Researcher: This site on a TonB family protein poses a mixed chemical problem: a binder has to cover greasy side chains on helices and strands while satisfying the polar groups between them.

The target sequence is: MFKKGLVVIIVGLLFNCGKDTWAQKLDTNYKSMNYPTKQISASYKGGMGAMILFIDENLQLPKKRGLKATILINININEEGSITNINILSGINKEVDKAIIEVIQKMPKWNPATVNGVAIPSEQVIGYNISY

The starting design, an 87-residue minibinder with three helices, is: DRAKRRFINRIIELQDIFNRFENVLFNRSPDLSDEDKDLIYQVFSDRYHRMLRRLLRAFRRDEDADALDRQFRRLYRAFREAIDLLQ

Computed backbone of the complex, before any changes:
């Protein structure tokens, strides 16, 4: 198995895709690349799929069939992983928006964003599609 | 507002493909070392969050919904191809 070659090919998808000589050359270059400040974005524990499932399981809406909507929410997450602000960027109506806010308020702590291993406050955007 | 709806859809599509990428990388790629998984994750996660911030900025500024289409499609394709290679 050529796992290091696979890594270089996959990373190369974001820059310039190379396989043979380029893969070997790219591997050398990216090890010497000055990857700047190591910045990791905040994340929901268990991943984005777990976040979506949490919303699915906790969102209480009237059982009217035919509700189809997309909601875009901005949240602020502090250094402890706690949500400190919830802003509906694109909502539907007062009742649905309030229900979403209440679900997000119930979320467990997130993994905070970090810079060189040090937790920092950050923001995240949640897009959620309702389709009944 | 069609422009805002397009940005919302792009954000949802990006979120969905990133979720699928994350699952494949950490749960369906047993032949990669943890170090290699972390490297791949960091690079793709950085590009995901950069695109997300750009989409959000364009949404807030009421920019043309097509302004980021080329860049979005290129990143989306990179995620899709990475998923295919990792499976």
């Amino acid at each position: 198995m050529f796992k290091k070659g696979l890594v270089v090919i996959i990373v190369g998808l974001l820059f310039n895709c190379g396989k043979d000589t380029w893969a070997q050359k790219l591997d050398t270059n990216y090890k010497s690349m000055n990857y700047p400040t190591k910045q990791i974005s905040a994340s929901y524990k268990g991943g984005m799929g777990a976040m979506i499932l949490f919303i699915d399981e906790n969102l209480q809406l009237p059982k009217k069939r035919g509700l189809k909507a997309t909601i875009l929410i901005n949240i602020n997450i502090n250094e402890e992983g706690s949500i400190t602000n919830i802003n509906i960027l694109s909502g539907i109506n007062k009742e649905v928006d309030k229900a979403i806010i209440e679900v997000i308020q119930k979320m467990p702590k997130w993994n905070p964003a970090t810079v060189n291993g040090v937790a920092i406050p950050s923001e995240q955007v949640i897009g959620y599609n309702i389709s009944y | 507002d069609r422009a805002k709806r397009r940005f919302i859809n792009r954000i949802i599509e990006l979120q969905d493909i990133f979720n699928r990428f994350e699952n494949v990388l950490f749960n369906r790629s047993p032949d990669l070392s943890d170090e290699d998984k972390d490297l791949i994750y960091q690079v793709f996660s950085d590009r995901y969050h950069r695109m997300l911030r750009r989409l959000l900025r364009a949404f807030r500024r009421d920019e043309d919904a097509d302004a980021l289409d080329r860049q979005f499609r290129r990143l989306y394709r990179a995620f899709r191809e990475a998923i295919d290679l990792l499976q």

Modeller: All the structures and binding outcomes here are computed predictions, and none comes from an experiment. Substitutions are always in the binder, and each design is built on and compared with the best so far, the template.

Researcher: What happens with I8→Y? In the first helix, I8 rests against target T70 and S90.

Modeller: The predicted effect is strongly negative, and no reliable binding arrangement emerges. The tyrosine ring may be too bulky for this spot.

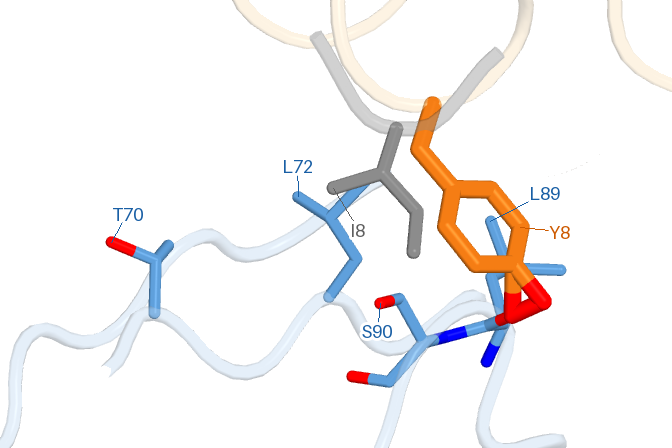
I8→Y near target T70, L72, L89 and S90, with the old side chain gray, the new one orange and target residues blue. In every panel, a dashed line is a polar contact in that particular model; the text counts only contacts that most of the models share.

Researcher: And E22→I/L85→I? E22 grazes target G47 and M48, while L85 lies against target I10.

Modeller: Strongly negative as well, with the binder's placement uncertain. Either the lost charge or the altered branching could be responsible.

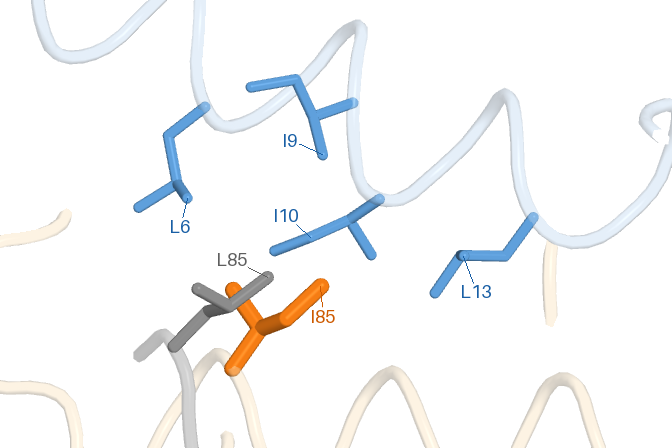
L85→I beside target L6, I9, I10 and L13.

Researcher: What about I8→P/I12→V? Both isoleucines touch target T70, with I8 also meeting S90 and I12 meeting G127.

Modeller: The predicted effect is neutral, so the template stays. P8 contacts target T70 and L72, and V12 keeps G127. Position 8 seems to accept a compact residue more readily than a large one.

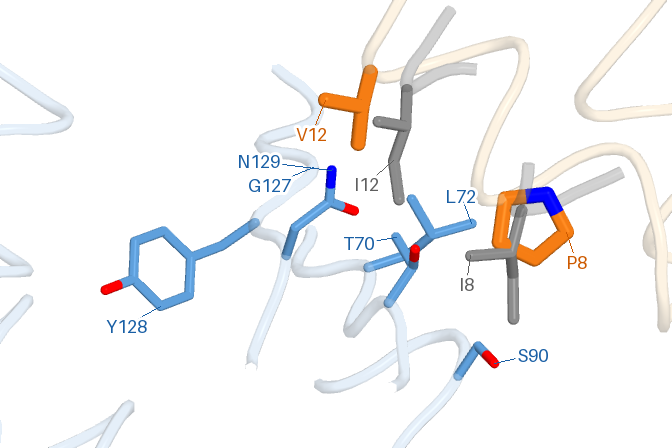
I8→P/I12→V near target T70, L72, S90 and G127.

Researcher: In the second helix, take V43→D/F44→L/L56→K. V43 and F44 cover target L14, F44 also reaches I10, and L56 meets target L89 and V125.

Modeller: The effect is predicted to be strongly negative, leaving no dependable complex. Putting charges against greasy surfaces is a likely cause, though no substitution is isolated.

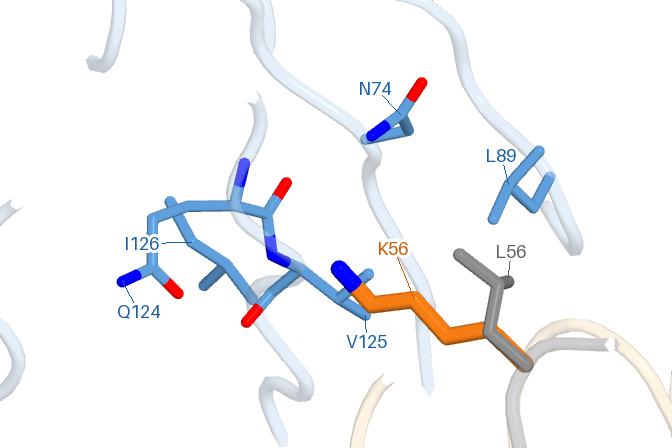
L56→K laid onto the template's pose, near target N74, L89 and V125.

Researcher: Does D31→E matter? This loop residue hydrogen-bonds through its backbone to target K3.

Modeller: The prediction is essentially unchanged, and D31 stays. E31 only brushes K3, which suggests that bond contributes little.

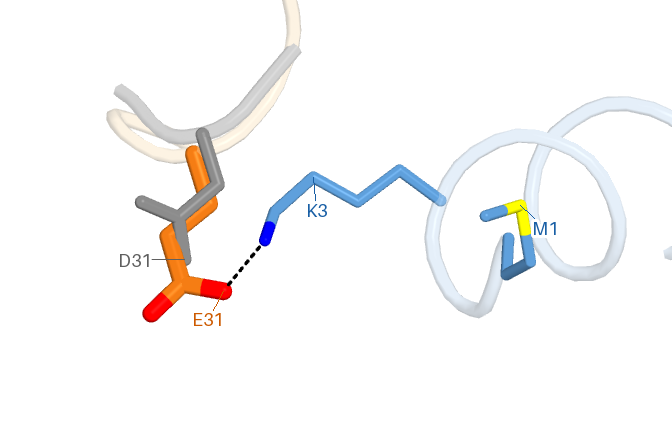
D31→E beside target M1 and K3.

Researcher: How does Q15→I/E22→M/D31→V fare? Q15 touches target M48 and hydrogen-bonds to the G127 backbone. E22 skims target G47 and M48, and D31 bonds to K3.

Modeller: Its predicted effect is negative, and the binder cannot be placed reliably. Isoleucine's side chain cannot make glutamine's hydrogen bond, which may be part of the cost.

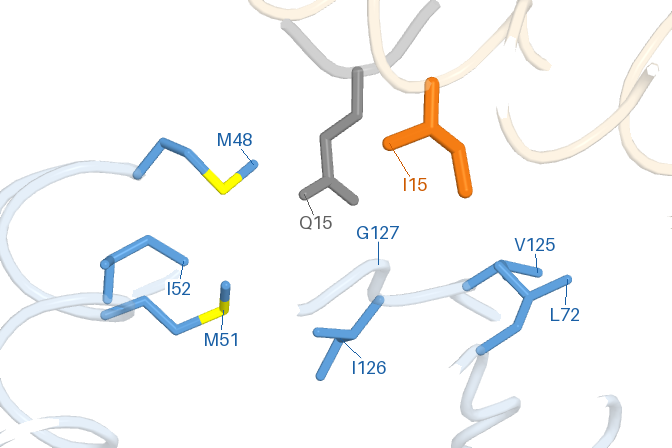
Q15→I among target M48, I52, V125 and G127.

Researcher: And L32→I/A78→D/E81→A? L32 lightly touches target L6 and V7, while A78 and E81, in the third helix, sit against target L13.

Modeller: This also comes out negative, without a trustworthy pose. Aspartate beside that leucine could be unfavorable, but the three substitutions cannot be separated.

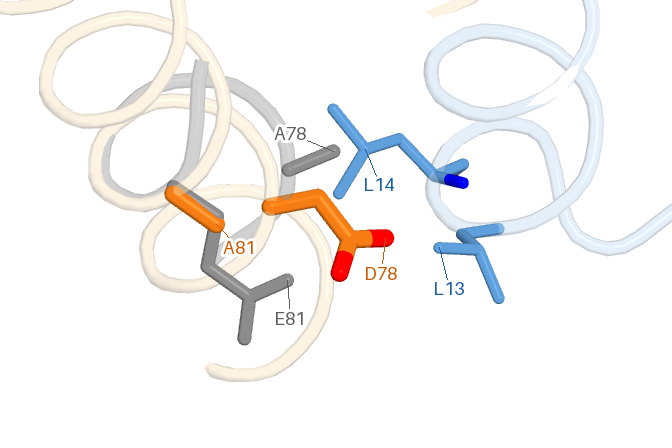
A78→D/E81→A beside target L13 and L14.

Researcher: Consider N19→Y/H49→Q/F59→Y. N19 touches target M48 and bonds to the G49 backbone, H49 bonds to target S41 and Q124, and F59 covers target L72, L89 and S90.

Modeller: Together they have a neutral predicted effect and are not kept. Y19 lies on target M48 and G49, Q49 retains the bond to Q124, and Y59 bonds to the L89 backbone. Each plausibly does enough of its predecessor's job.

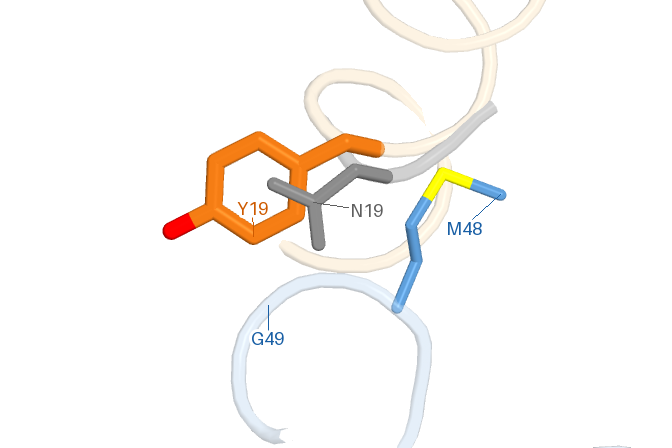
N19→Y beside target M48 and G49.

Researcher: What of I12→M/L68→V/Q71→E? I12 contacts target T70 and G127, and the other two have no lasting target contact.

Modeller: The predicted effect is positive, and this becomes the template. M12 keeps those partners and adds target Y128. Flexible methionine may fit the strand better, although its companions could also contribute.

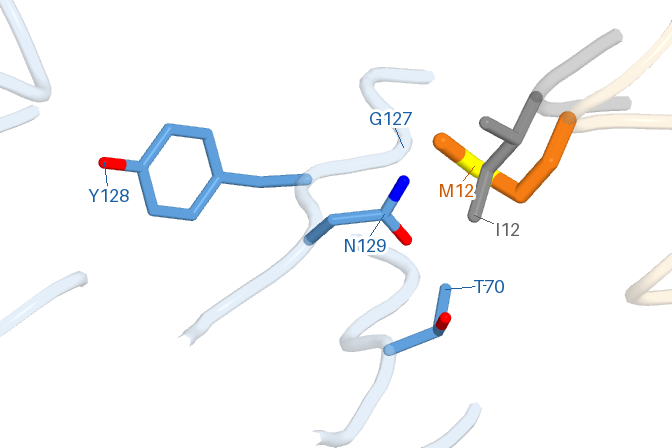
I12→M near target T70, G127, Y128 and N129.

Researcher: And R47→A? The arginine leans on target L14 and hydrogen-bonds to its backbone.

Modeller: That substitution has a positive predicted effect and is carried forward. A47 still touches L14, while binder V43 gains target V11 and the D31 backbone bonds to K3. A small nonpolar residue probably suits this greasy patch better than a long charged one, even at the price of a hydrogen bond.

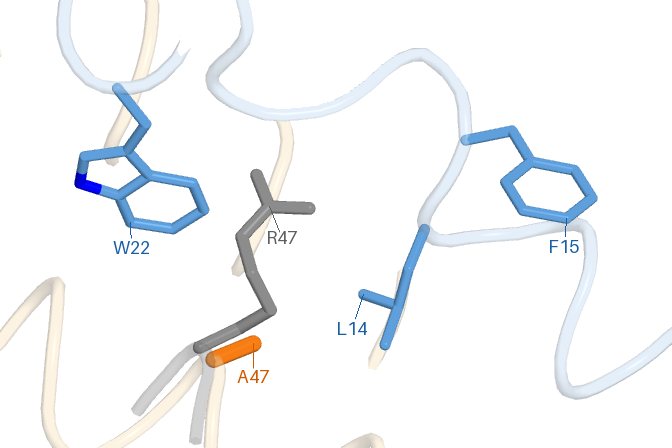
R47→A beside target L14, F15 and W22.

Researcher: What does I11→F/Q42→D do? I11 sits on target L72, and Q42 just reaches target I40.

Modeller: The prediction is positive, so both join the template. F11 spans target L72 and V125, D42 makes no persistent contact, and M12 loses Y128. Broader hydrophobic coverage by the ring is a plausible reason, though it is not isolated.

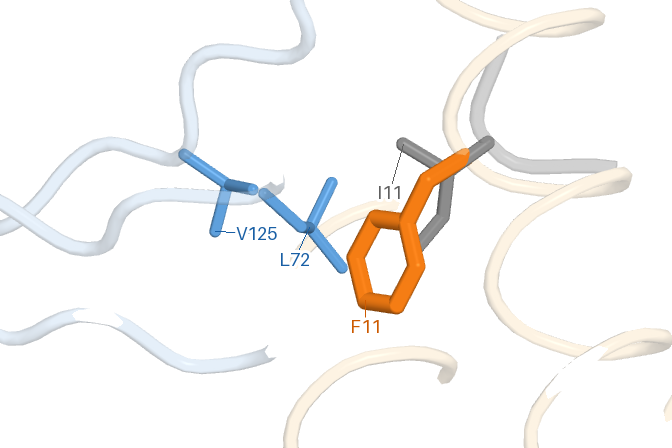
I11→F beside target L72 and V125.

Researcher: Take N9→D/D46→L/L56→A. N9 has no regular partner, D46 grazes target Q39, and L56 rests on target L89 and V125.

Modeller: The combined effect is predicted to be positive, and all three are kept. L46 meets target L26, binder M51 gains W22, and R50 bonds to the target's Q24 backbone. D9 stays clear, A56 makes only faint contact, and binder R60 loses its bond to target N74 and salt bridge with E123. The gains around W22 and L26 may outweigh those losses along the strands.

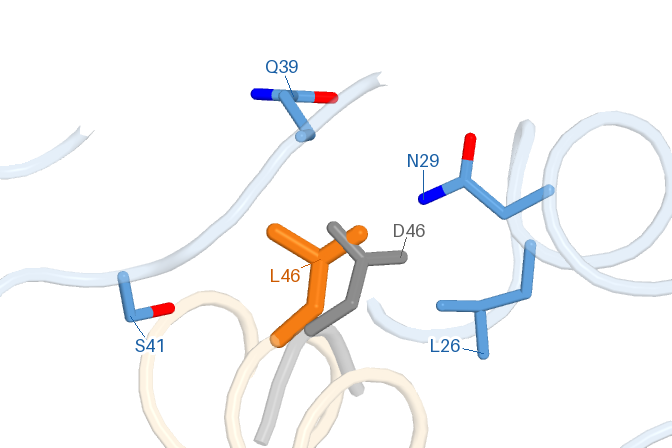
D46→L near target L26, N29, Q39 and S41.

Researcher: What about Q15→D alone? Q15 now lies against target M48 and G127, still bonding to the latter's backbone.

Modeller: A large negative effect is predicted, and no convincing complex forms. Aspartate is shorter, charged and lacks an amide donor, so it probably cannot reproduce glutamine's interaction.

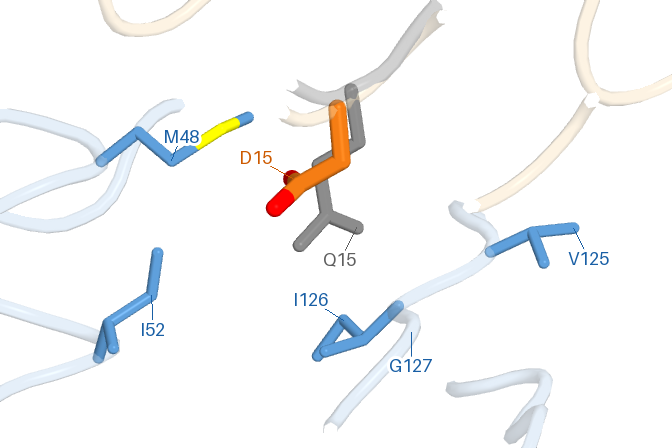
Q15→D laid onto the template's pose, near target M48, I52 and G127.

Researcher: And L46→S/H49→I/A56→V? L46 touches target L26, H49 bonds to target Q124, and A56 skims target L89 and V125.

Modeller: The predicted effect is strongly negative. S46 merely brushes target Q39, I49 rests on S41 without the Q124 bond, and V56 hardly reaches V125. Binder A47 also loses target W22. The missing hydrogen bond may matter, since the earlier design with Q49 kept it and held level.

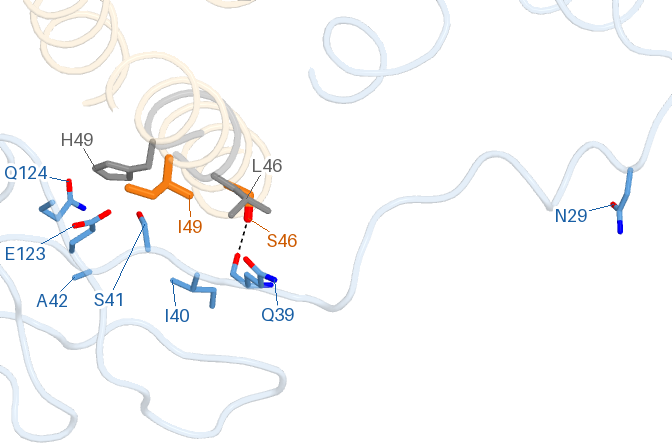
L46→S/H49→I near target Q39, S41 and Q124.

Researcher: How about D16→E/V68→L/E81→R? Of these, only E81 consistently touches the target, at L13.

Modeller: It is neutral in the prediction, and the template stands. R81 still contacts L13, perhaps because either side chain offers a hydrocarbon stem. Binder L46 loses target L26 and A47 loses W22, so those contacts appear dispensable here.

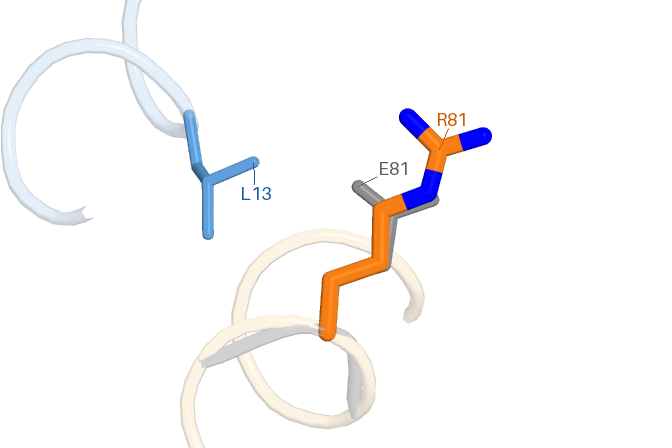
E81→R beside target L13.

Researcher: What follows from D42→K/F59→E? In this template, D42 lies against target I40 and F59 against target S90.

Modeller: The effect is strongly negative, with no reliable pose predicted. Replacing a ring with a carboxylate near the target's leucines may be costly, but so may the charge reversal at 42.

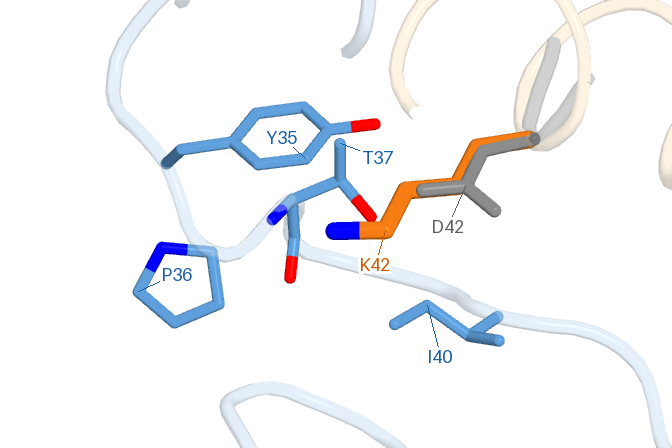
D42→K laid onto the template's pose, near target Y35, P36, T37 and I40.

Researcher: And Q15→R/L39→M/L86→V? Q15 bonds to the target's G127 backbone, L39 meets target M33, and L86 meets target I10.

Modeller: Again the predicted effect is strongly negative and the placement unresolved. Arginine may be too long and charged for glutamine's niche. That fits the other designs altering position 15, though only aspartate is tried alone.

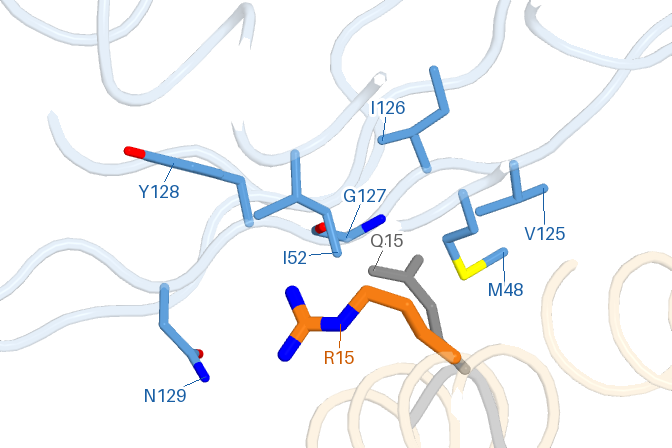
Q15→R laid onto the template's pose, near target M48, G127 and Y128.

Researcher: What about E35→Y/F59→W/L86→V? E35 has no stable partner, F59 touches target S90, and L86 touches target I10.

Modeller: This design comes out negative. W59 covers target L89 and S90, but V86 scarcely reaches I10 and Y35 stays unengaged. Binder V43 also shifts from target L14 to V11. Disturbed packing along that target helix could explain the decline.

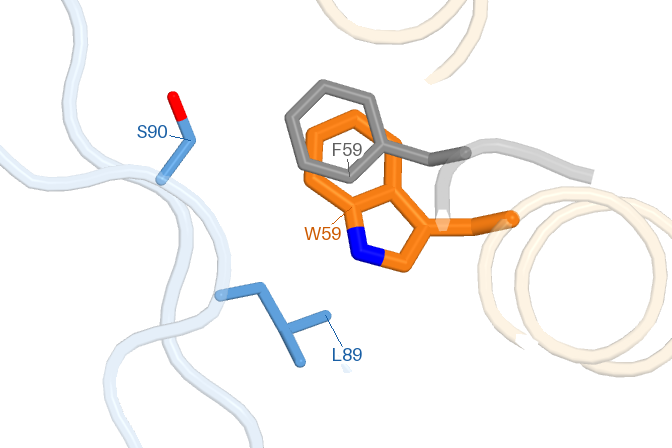
F59→W beside target L89 and S90.

Researcher: And F18→W? F18 sits against target M48.

Modeller: The predicted effect is negative. W18 keeps that contact, but binder Y48 loses target M48, and R50 loses target W22 and Q24. The larger ring probably displaces its neighbors.

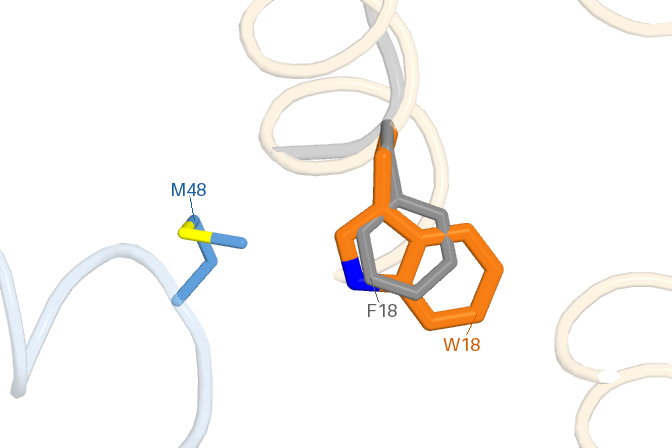
F18→W beside target M48.

Researcher: Which design is best overall?

Modeller: The template carrying N9→D/I11→F/I12→M/Q42→D/D46→L/R47→A/L56→A/L68→V/Q71→E. It is predicted to be far better than the start, with a confidently modelled interface.

Its sequence is: DRAKRRFIDRFMELQDIFNRFENVLFNRSPDLSDEDKDLIYDVFSLAYHRMLRRLARAFRRDEDADAVDREFRRLYRAFREAIDLLQ

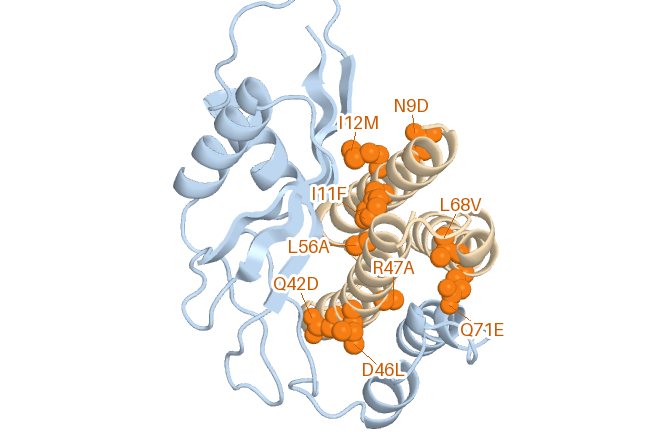
The whole final complex, with the target pale blue, the binder pale orange and side chains that differ from the start as orange spheres.

Researcher: So what does this target want from a binder?

Modeller: The predictions favor broad hydrophobic coverage with well-placed polar groups. In the first helix, that means a compact residue at 8, with F11 and M12 over target T70, L72, V125 and G127, although those two arrive alongside other substitutions. Glutamine at 15 supplies the bond to the G127 backbone, and phenylalanine at 18 suits target M48.

Further along, binder V43, F44, A78, L85 and L86 cover target I10, L13 and L14, while L46, A47 and M51 meet target W22 and L26. Alanine in place of arginine at 47 is the one gain traced to a single substitution. Position 49 seems to prefer a hydrogen-bonding partner for target Q124, and position 59 a phenylalanine or tyrosine.

The predictions disfavor tyrosine at 8, aspartate at 15 and tryptophan at 18. Less directly, they argue against new charges on the greasy patches, as at binder positions 43, 56, 59 and 78, and against reshaping the leucines at 85 and 86.